# Side-chain replacements in a nanobody against a DM2 domain-containing protein

The nanobody covered a patch of helices and adjoining loops on a DM2 domain-containing protein, where aromatic and aliphatic side chains lay among lysines and glutamates.

Target sequence: MSFETIQAEITALRADVKALTKLVRKVKSTQEDPTGEKAKERAANNGFNRKQEVTPKLREFLGLAEGELISRSEVTKFINKYITEKGLKHPDNGRQLILDEKLKDLLQPPADVVVTYLNLQKYLSPHYVKKA

Starting nanobody, numbered sequentially rather than by an antibody scheme: QVQLVESGGGLVQAGGSLRLSCTASGRTSSIFQVAWFRQAPGKERDRVSAILWESGSTWYHDSVKGRFTISRDNAKNTVYLQMNSLKPEDTAVYYCAAAPIPYNIDSPAGAYWGQGTQVTVSS

Co-folded model of the target and the binder:
Amino acid sequence: MSFETIQAEITALRADVKALTKLVRKVKSTQEDPTGEKAKERAANNGFNRKQEVTPKLREFLGLAEGELISRSEVTKFINKYITEKGLKHPDNGRQLILDEKLKDLLQPPADVVVTYLNLQKYLSPHYVKKA
Amino acid sequence: QVQLVESGGGLVQAGGSLRLSCTASGRTSSIFQVAWFRQAPGKERDRVSAILWESGSTWYHDSVKGRFTISRDNAKNTVYLQMNSLKPEDTAVYYCAAAPIPYNIDSPAGAYWGQGTQVTVSS
């Protein structure tokens, strides 16, 4: 058996050990989180996806029951859908919004501010109830 | 327009179980929330449970927490209410309602309602 043959076998063994190590790590991760619940808990604790209380005004706008929790991402989806269904996009600039009376009452932007998809979250922010 | 059809009501003994179904048809893409209401004789219609259409977030009235489970089958446009450990006080006509976007909270006609299904729990 030549030196080159022995080196090739050592290289193959190292590759196999690396592959086996990767597989063992995957199996261990699956055993420690078999349902993916730890991964789901981390995603649920993301600040944008975390479910929280909203002000009575936002709750009423969304049609939620008292005590019903909702995430910032869910509110954003509702508002985006509301904008589309009510035709509230500016006809010449799709980034700008022309608020109806209900959205004006909810968001209460300053008179000199044009509300856009980019700054919308700023005016929604007061409606998320902060934890103590 | 959204049409809702409830099914699964009936007579059951206390401690038993029933599963209600609410199947939506029409412009279901506009639905934001589906809720179950119930109305017992001589009482006002009460909200029992709700589910947000896209996210699946659920809500339960305190009187049914731990006993009722709301769920959605997206492929069938159907919302279920699994009712376990039923009590005589759960006896009512159960309605499903769909809240579309835009929802008009100032008008009951802004939501779509099913015709209701009777649930009777005998002692």
């Amino acid at each position: 058996m030549s030196f080159e043959t022995i080196q090739a076998e050592i290289t193959a063994l190292r590759a196999d050990v690396k592959a086996l190590t990767k597989l063992v790590r995957k199996v261990k991760s699956t055993q420690e989180d078999p349902t993916g619940e730890k991964a789901k808990e981390r995603a649920a604790n993301n600040g944008f996806n975390r479910k929280q209380e909203v002000t009575p005004k936002l709750r009423e706008f969304l049609g939620l029951a008292e005590g019903e929790l909702i995430s910032r991402s869910e509110v954003t989806k509702f508002i985006n859908k509301y904008i589309t269904e009510k035709g509230l996009k500016h006809p010449d600039n799709g980034r700008q919004l022309i608020l109806d009376e209900k959205l004006k009452d909810l968001l209460q932007p300053p008179a000199d501010v044009v509300v856009t998809y980019l700054n919308l979250q700023k005016y929604l922010s007061p409606h998320y109830v902060k934890k103590a | 327009q959204v049409q809702l059809v409830e099914s699964g009501g009936g007579l059951v003994q206390a401690g038993g179980s029933l599963r209600l179904s609410c199947t939506a048809s029409g412009r279901t893409s506009s639905i934001f929330q589906v809720a179950w209401f119930r109305q017992a004789p001589g009482k006002e219609r009460d909200r029992v449970s709700a589910i947000l259409w896209e996210s699946g977030s659920t809500w339960y009235h305190d009187s049914v927490k731990g006993r009722f489970t709301i769920s959605r089958d997206n492929a069938k446009n159907t919302v279920y209410l699994q009712m376990n450990s039923l009590k005589p006080e759960d006896t009512a006509v159960y309605y499903c309602a769909a809240a579309p976007i835009p929802y008009n909270i100032d008008s009951p006609a802004g939501a779509y309602w099913g015709q209701g299904t009777q649930v009777t729990v005998s002692s």

All structures and binding effects described here were computed, and none was measured. Each round modified the best design so far and was compared with it.

## Round 1

P102N and A109E changed CDR3. The binder's Pro102 had packed against the target's Tyr82, Glu85 and Lys86, while Ala109 had no steady contact. The pair was predicted to weaken binding and was dropped. No reliable pose emerged, but asparagine may have been a poor substitute for a rigid, nonpolar ring.

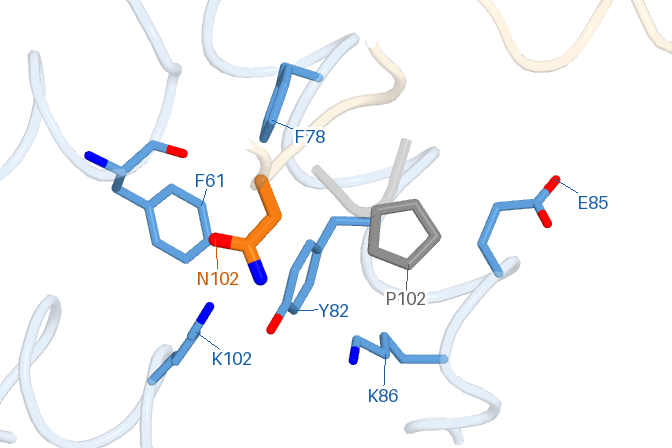
P102N overlaid on the earlier pose near Tyr82, Glu85 and Lys86, with the old side chain gray, the new one orange and target residues blue. Each close-up shows one of several predicted models, with close polar atoms joined by dashes; only those that persist from model to model count as bonds in the text.

## Round 2

S57E replaced a CDR2 serine hydrogen-bonded to the target's Lys51 and Glu74, and I105N a CDR3 isoleucine that grazed its Gly63. Together they were predicted to be deleterious, and neither was kept. The pose was uncertain, though a carboxylate beside Glu74 could have been repelled.

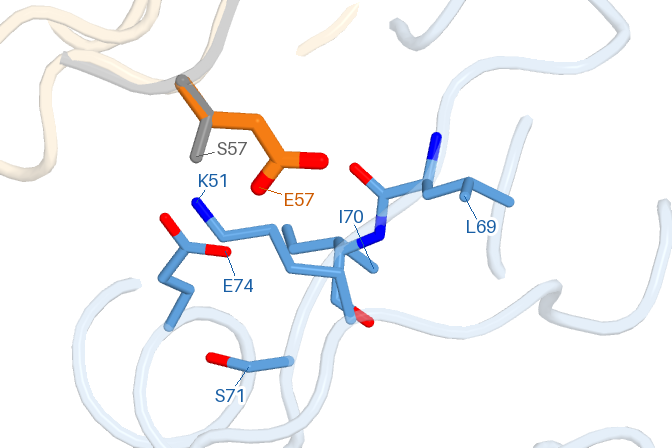
S57E overlaid on the earlier pose, with the target's Lys51 and Glu74.

## Round 3

F32L changed the CDR1 ring resting on the target's Phe78, while S57G removed the hydroxyl serving its Lys51 and Glu74. This variant was inferior by the score and was discarded. It could not be placed confidently; lost aromatic packing or lost hydrogen bonds might have been responsible.

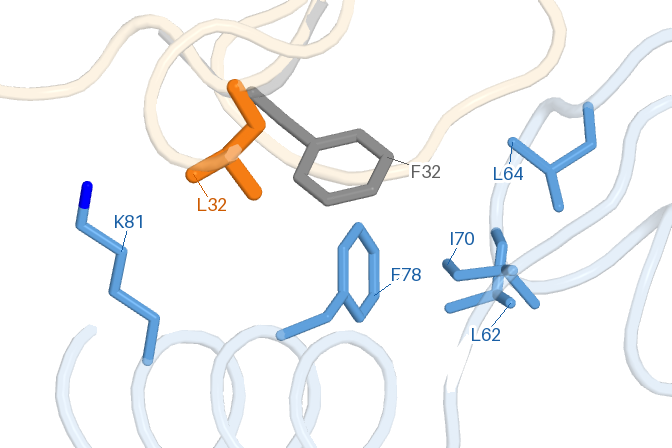
F32L overlaid on the earlier pose, with the target's Ile70 and Phe78.

## Round 4

L52G, S57N and N104D came together. In CDR2, Leu52 had packed on the target's Ile70 and Ser57 had bonded to its Lys51 and Glu74; CDR3's Asn104 had no steady partner. The set was predicted to destabilize the complex and was rejected. No dependable pose resulted, but glycine plausibly left a gap over Ile70.

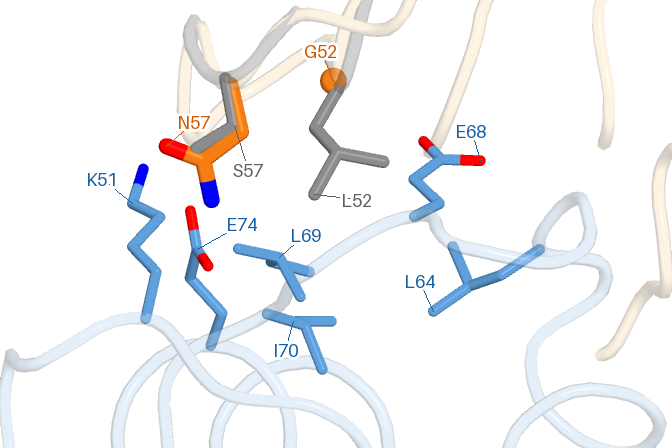
S57N and L52G overlaid on the earlier pose, with the target's Lys51, Ile70 and Glu74.

## Round 5

Q33R replaced a CDR1 glutamine that only brushed the target's Gly63, Leu64 and Glu68, and N104G removed a CDR3 side chain with no steady contact. The pair was predicted to strengthen binding and was carried forward.

Arg33 hydrogen-bonded to the target's Gly63 backbone, packed on Leu64 and formed a salt bridge with Glu68, which the binder's framework Arg47 gave up. Arginine's reach and charge probably suited this acidic loop. Gly104 made no steady contact, although an effect on CDR3's shape could not be excluded.

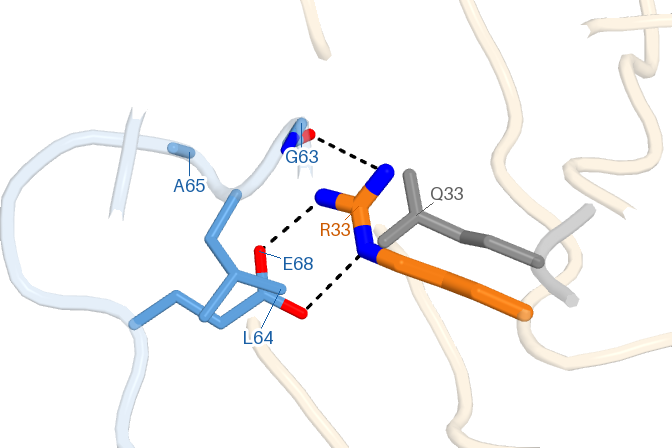
Q33R with the target's Gly63, Leu64 and Glu68.

## Round 6

S55P altered a CDR2 serine lying against the target's Glu74, and Y103R a CDR3 tyrosine that skimmed its Glu85. The combination was predicted to be strongly deleterious and was abandoned. The model found no convincing pose. Proline, lacking both a hydroxyl and a backbone NH, may have disrupted the loop facing Glu74.

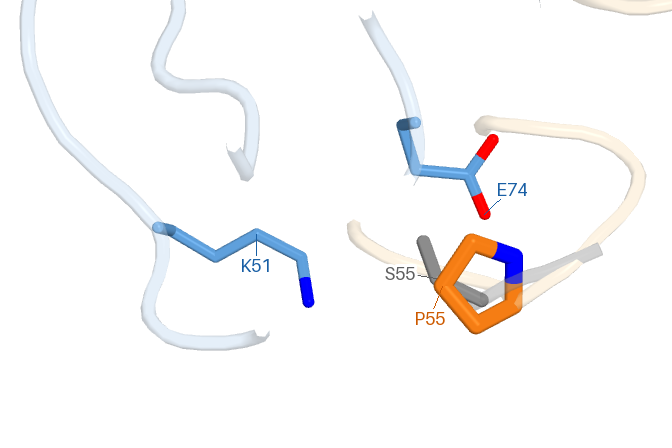
S55P overlaid on the earlier pose, with the target's Lys51 and Glu74.

## Round 7

R27E, F32Y and D106L were tried next. The binder's Arg27 had formed a salt bridge with the target's Glu85, Phe32 had packed on its Phe78, and Asp106 had no steady partner. Predicted binding weakened greatly, so the set was dropped. The pose was unreliable, but reversing the charge facing Glu85 was one plausible cause.

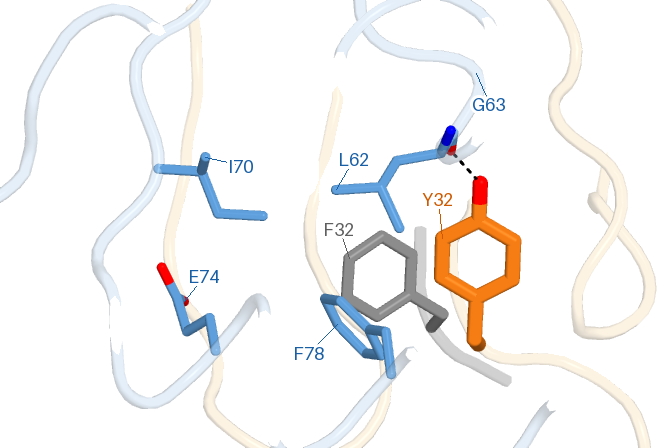
F32Y with the target's Leu62, Ile70 and Phe78.

## Round 8

F32I replaced the binder's ring on the target's Phe78, and E54P a CDR2 glutamate that packed and formed a salt bridge with its Lys77. The variant was far inferior by the score and went no further. With no trustworthy pose, I could only suspect the loss of the ring, the charge pair or both.

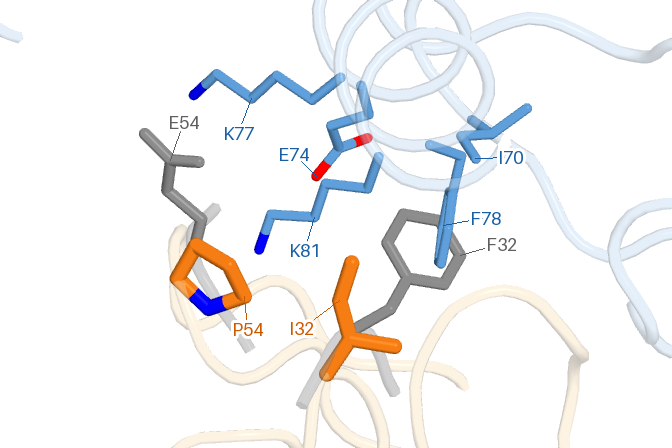
F32I and E54P with the target's Lys77 and Phe78.

## Round 9

F32N, E54H and P102H changed one residue in each CDR, previously touching the target's Phe78, its Lys77, and its Tyr82 and Lys86, respectively. They were predicted to destabilize the complex severely and were discarded. No pose was well supported. Making two nonpolar contacts polar while removing a negative charge probably cost too much.

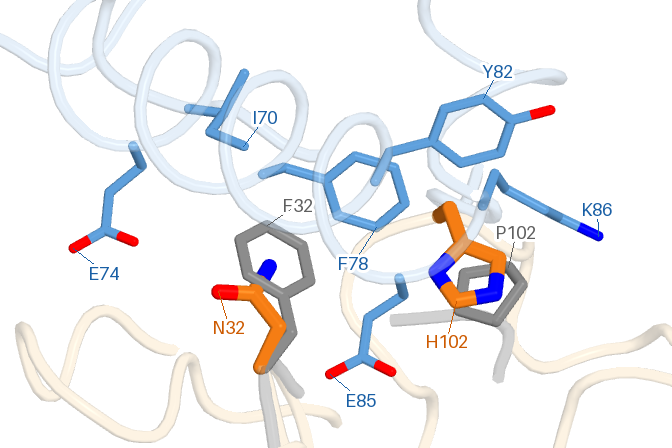
P102H and F32N overlaid on the earlier pose, with the target's Phe78, Tyr82 and Lys86.

## Round 10

R27Y and E54P replaced the binder's salt-bridge partners for the target's Glu85 and Lys77. The pair was predicted to weaken binding sharply and was not retained. Placement was again uncertain. Both charge pairs were forfeited, and proline may also have strained CDR2.

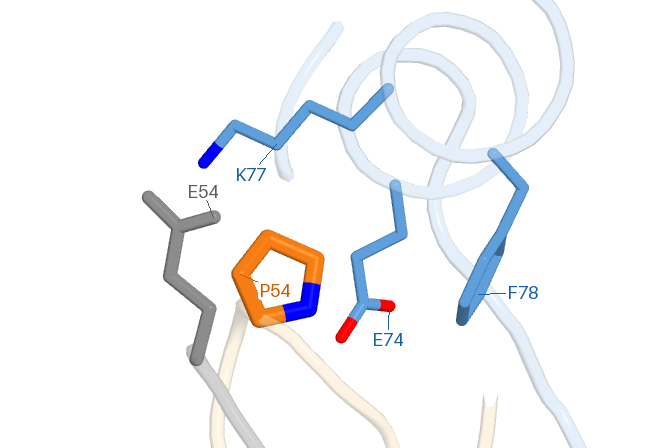
E54P with the target's Glu74, Lys77 and Phe78.

## Round 11

I105T and S107N changed CDR3 residues that had no steady target contact in the best design so far. They were predicted to be beneficial, and both were kept. Thr105 now packed on the target's Phe61, while Asn107 remained unengaged. The smaller threonine may have let the loop settle closer, though the two replacements were never separated.

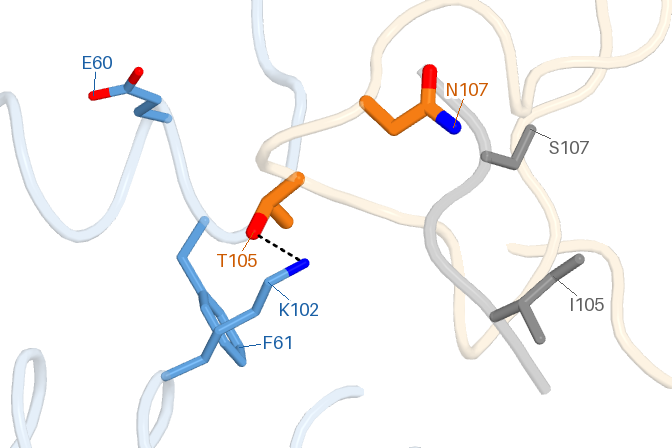
I105T and S107N with the target's Glu60, Phe61 and Lys102, the old binder overlaid on the new pose.

## Round 12

F32Y, L52F and S55T were combined. The binder's Phe32 had packed on the target's Ile70 and Phe78, Leu52 on its Ile70 and Glu74, and Ser55 had packed against and hydrogen-bonded to Glu74. The trio was predicted to stabilize the complex and became the best design so far.

Tyr32 hydrogen-bonded to the target's Leu62 backbone and packed on Leu62, Phe78 and Lys81. Phe52 covered Ile70 and Phe78, while Thr55 kept the Glu74 bond and also reached Lys77 and Phe78. Elsewhere, the binder's Pro102 gained packing on Leu62 and Phe78 and its Ser57 bonded to Glu74, while its Arg33, Arg47 and Ile101 each lost a packing contact.

Fuller enclosure of Phe78 probably helped. Since F32Y also featured in round 7, its value may have depended on the accompanying residues.

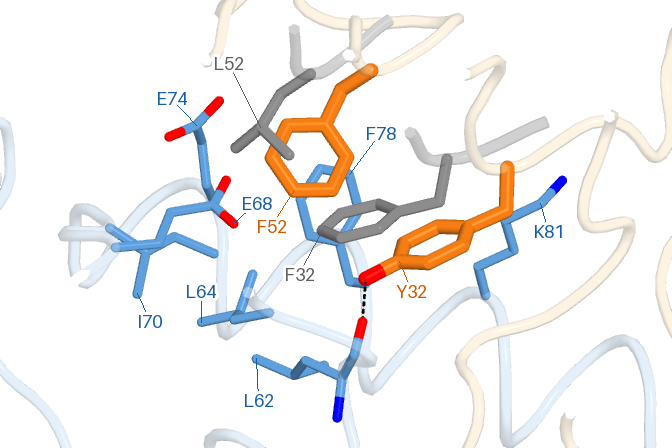
F32Y and L52F with the target's Leu62, Ile70, Phe78 and Lys81.

## Round 13

Y32F removed the binder's hydroxyl near the target's Leu62 backbone, and I101P replaced a CDR3 isoleucine packed on its Glu85 and Lys86. The variant was far inferior by the score and was set aside.

Phe32 still touched Phe78 and Lys81 but lost Leu62, and Pro101 lay on the target's Tyr82 and Glu85. The binder's Arg47 regained packing on the target's Ala65, but Thr55 and Pro102 left Phe78, and Tyr103 lost a backbone hydrogen bond to the target's Phe61. Either the missing hydroxyl or a stiffened CDR3 could have loosened the interface.

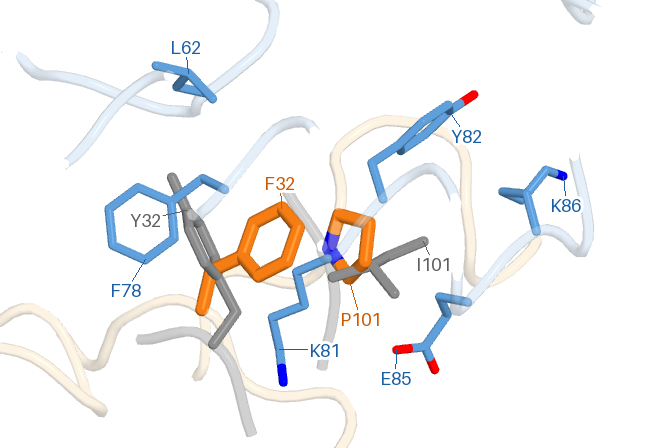
Y32F and I101P with the target's Leu62, Phe78, Tyr82 and Glu85.

## Round 14

S29G, F52H and T55S followed. CDR1's Ser29 had grazed the target's Lys81, Phe52 had covered its Ile70 and Phe78, and Thr55 had contacted its Glu74, Lys77 and Phe78. The set was predicted to be highly deleterious and was rejected. No credible pose emerged, but a polar ring and a missing methyl would both have thinned the hydrophobic cover on Phe78.

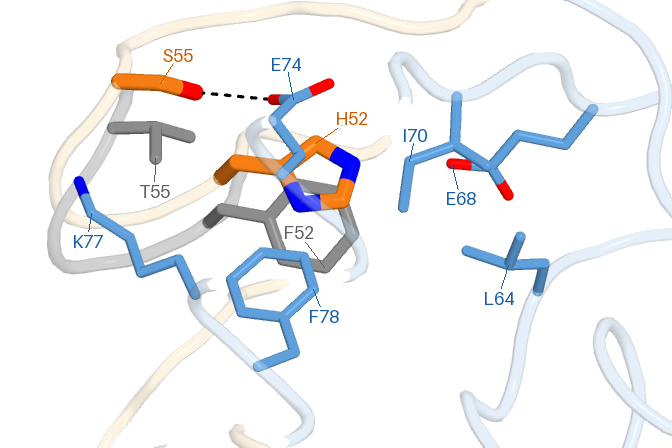
F52H and T55S with the target's Ile70, Glu74 and Phe78.

## Round 15

Y32R replaced the binder's tyrosine against the target's Leu62, Phe78 and Lys81, and Y103R the one whose backbone bonded to its Phe61. A large destabilization of the complex was predicted, and neither was adopted. The pose was unresolved, though arginine seemed ill suited to a hydrophobic site beside a lysine.

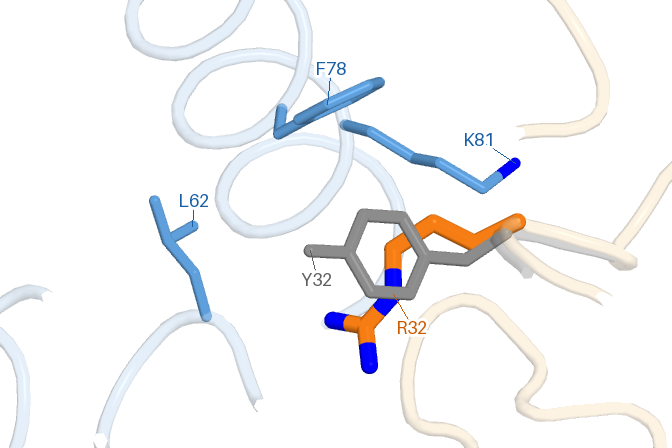
Y32R overlaid on the earlier pose, with the target's Leu62, Phe78 and Lys81.

## What the predictions favor

The best design overall came from round 12 and carried F32Y, Q33R, L52F, S55T, N104G, I105T and S107N. It was far superior to the start by the score, with a moderately confident interface.

Final sequence: QVQLVESGGGLVQAGGSLRLSCTASGRTSSIYRVAWFRQAPGKERDRVSAIFWETGSTWYHDSVKGRFTISRDNAKNTVYLQMNSLKPEDTAVYYCAAAPIPYGTDNPAGAYWGQGTQVTVSS

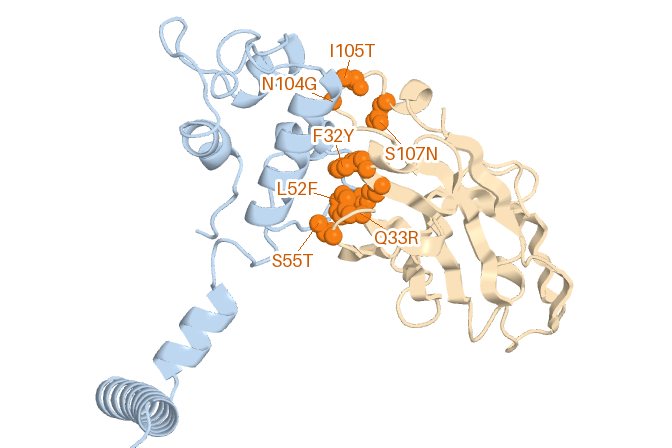
The final complex, with the target pale blue, the binder pale orange and side chains differing from the start as orange spheres.

The predictions favored surrounding the target's Phe78, Leu62 and Ile70 with rings: tyrosine at binder position 32, phenylalanine at 52 and proline at 102. Around that core, they favored arginine at 33 for the target's Glu68, small hydroxyl side chains at 55 and 57 for its Glu74 and Lys51, and nonpolar packing from Trp59 and Ile101. The backbones of binder residues 103 and 104 bonded to the target's Phe61.

Because replacements always came in groups, the cautions are inferences. The predictions argued against nonaromatic residues at binder position 32, glycine or histidine at 52, proline at 54, 55 or 101, arginine at 103, and giving up Arg27, Glu54, Ser57 or Pro102.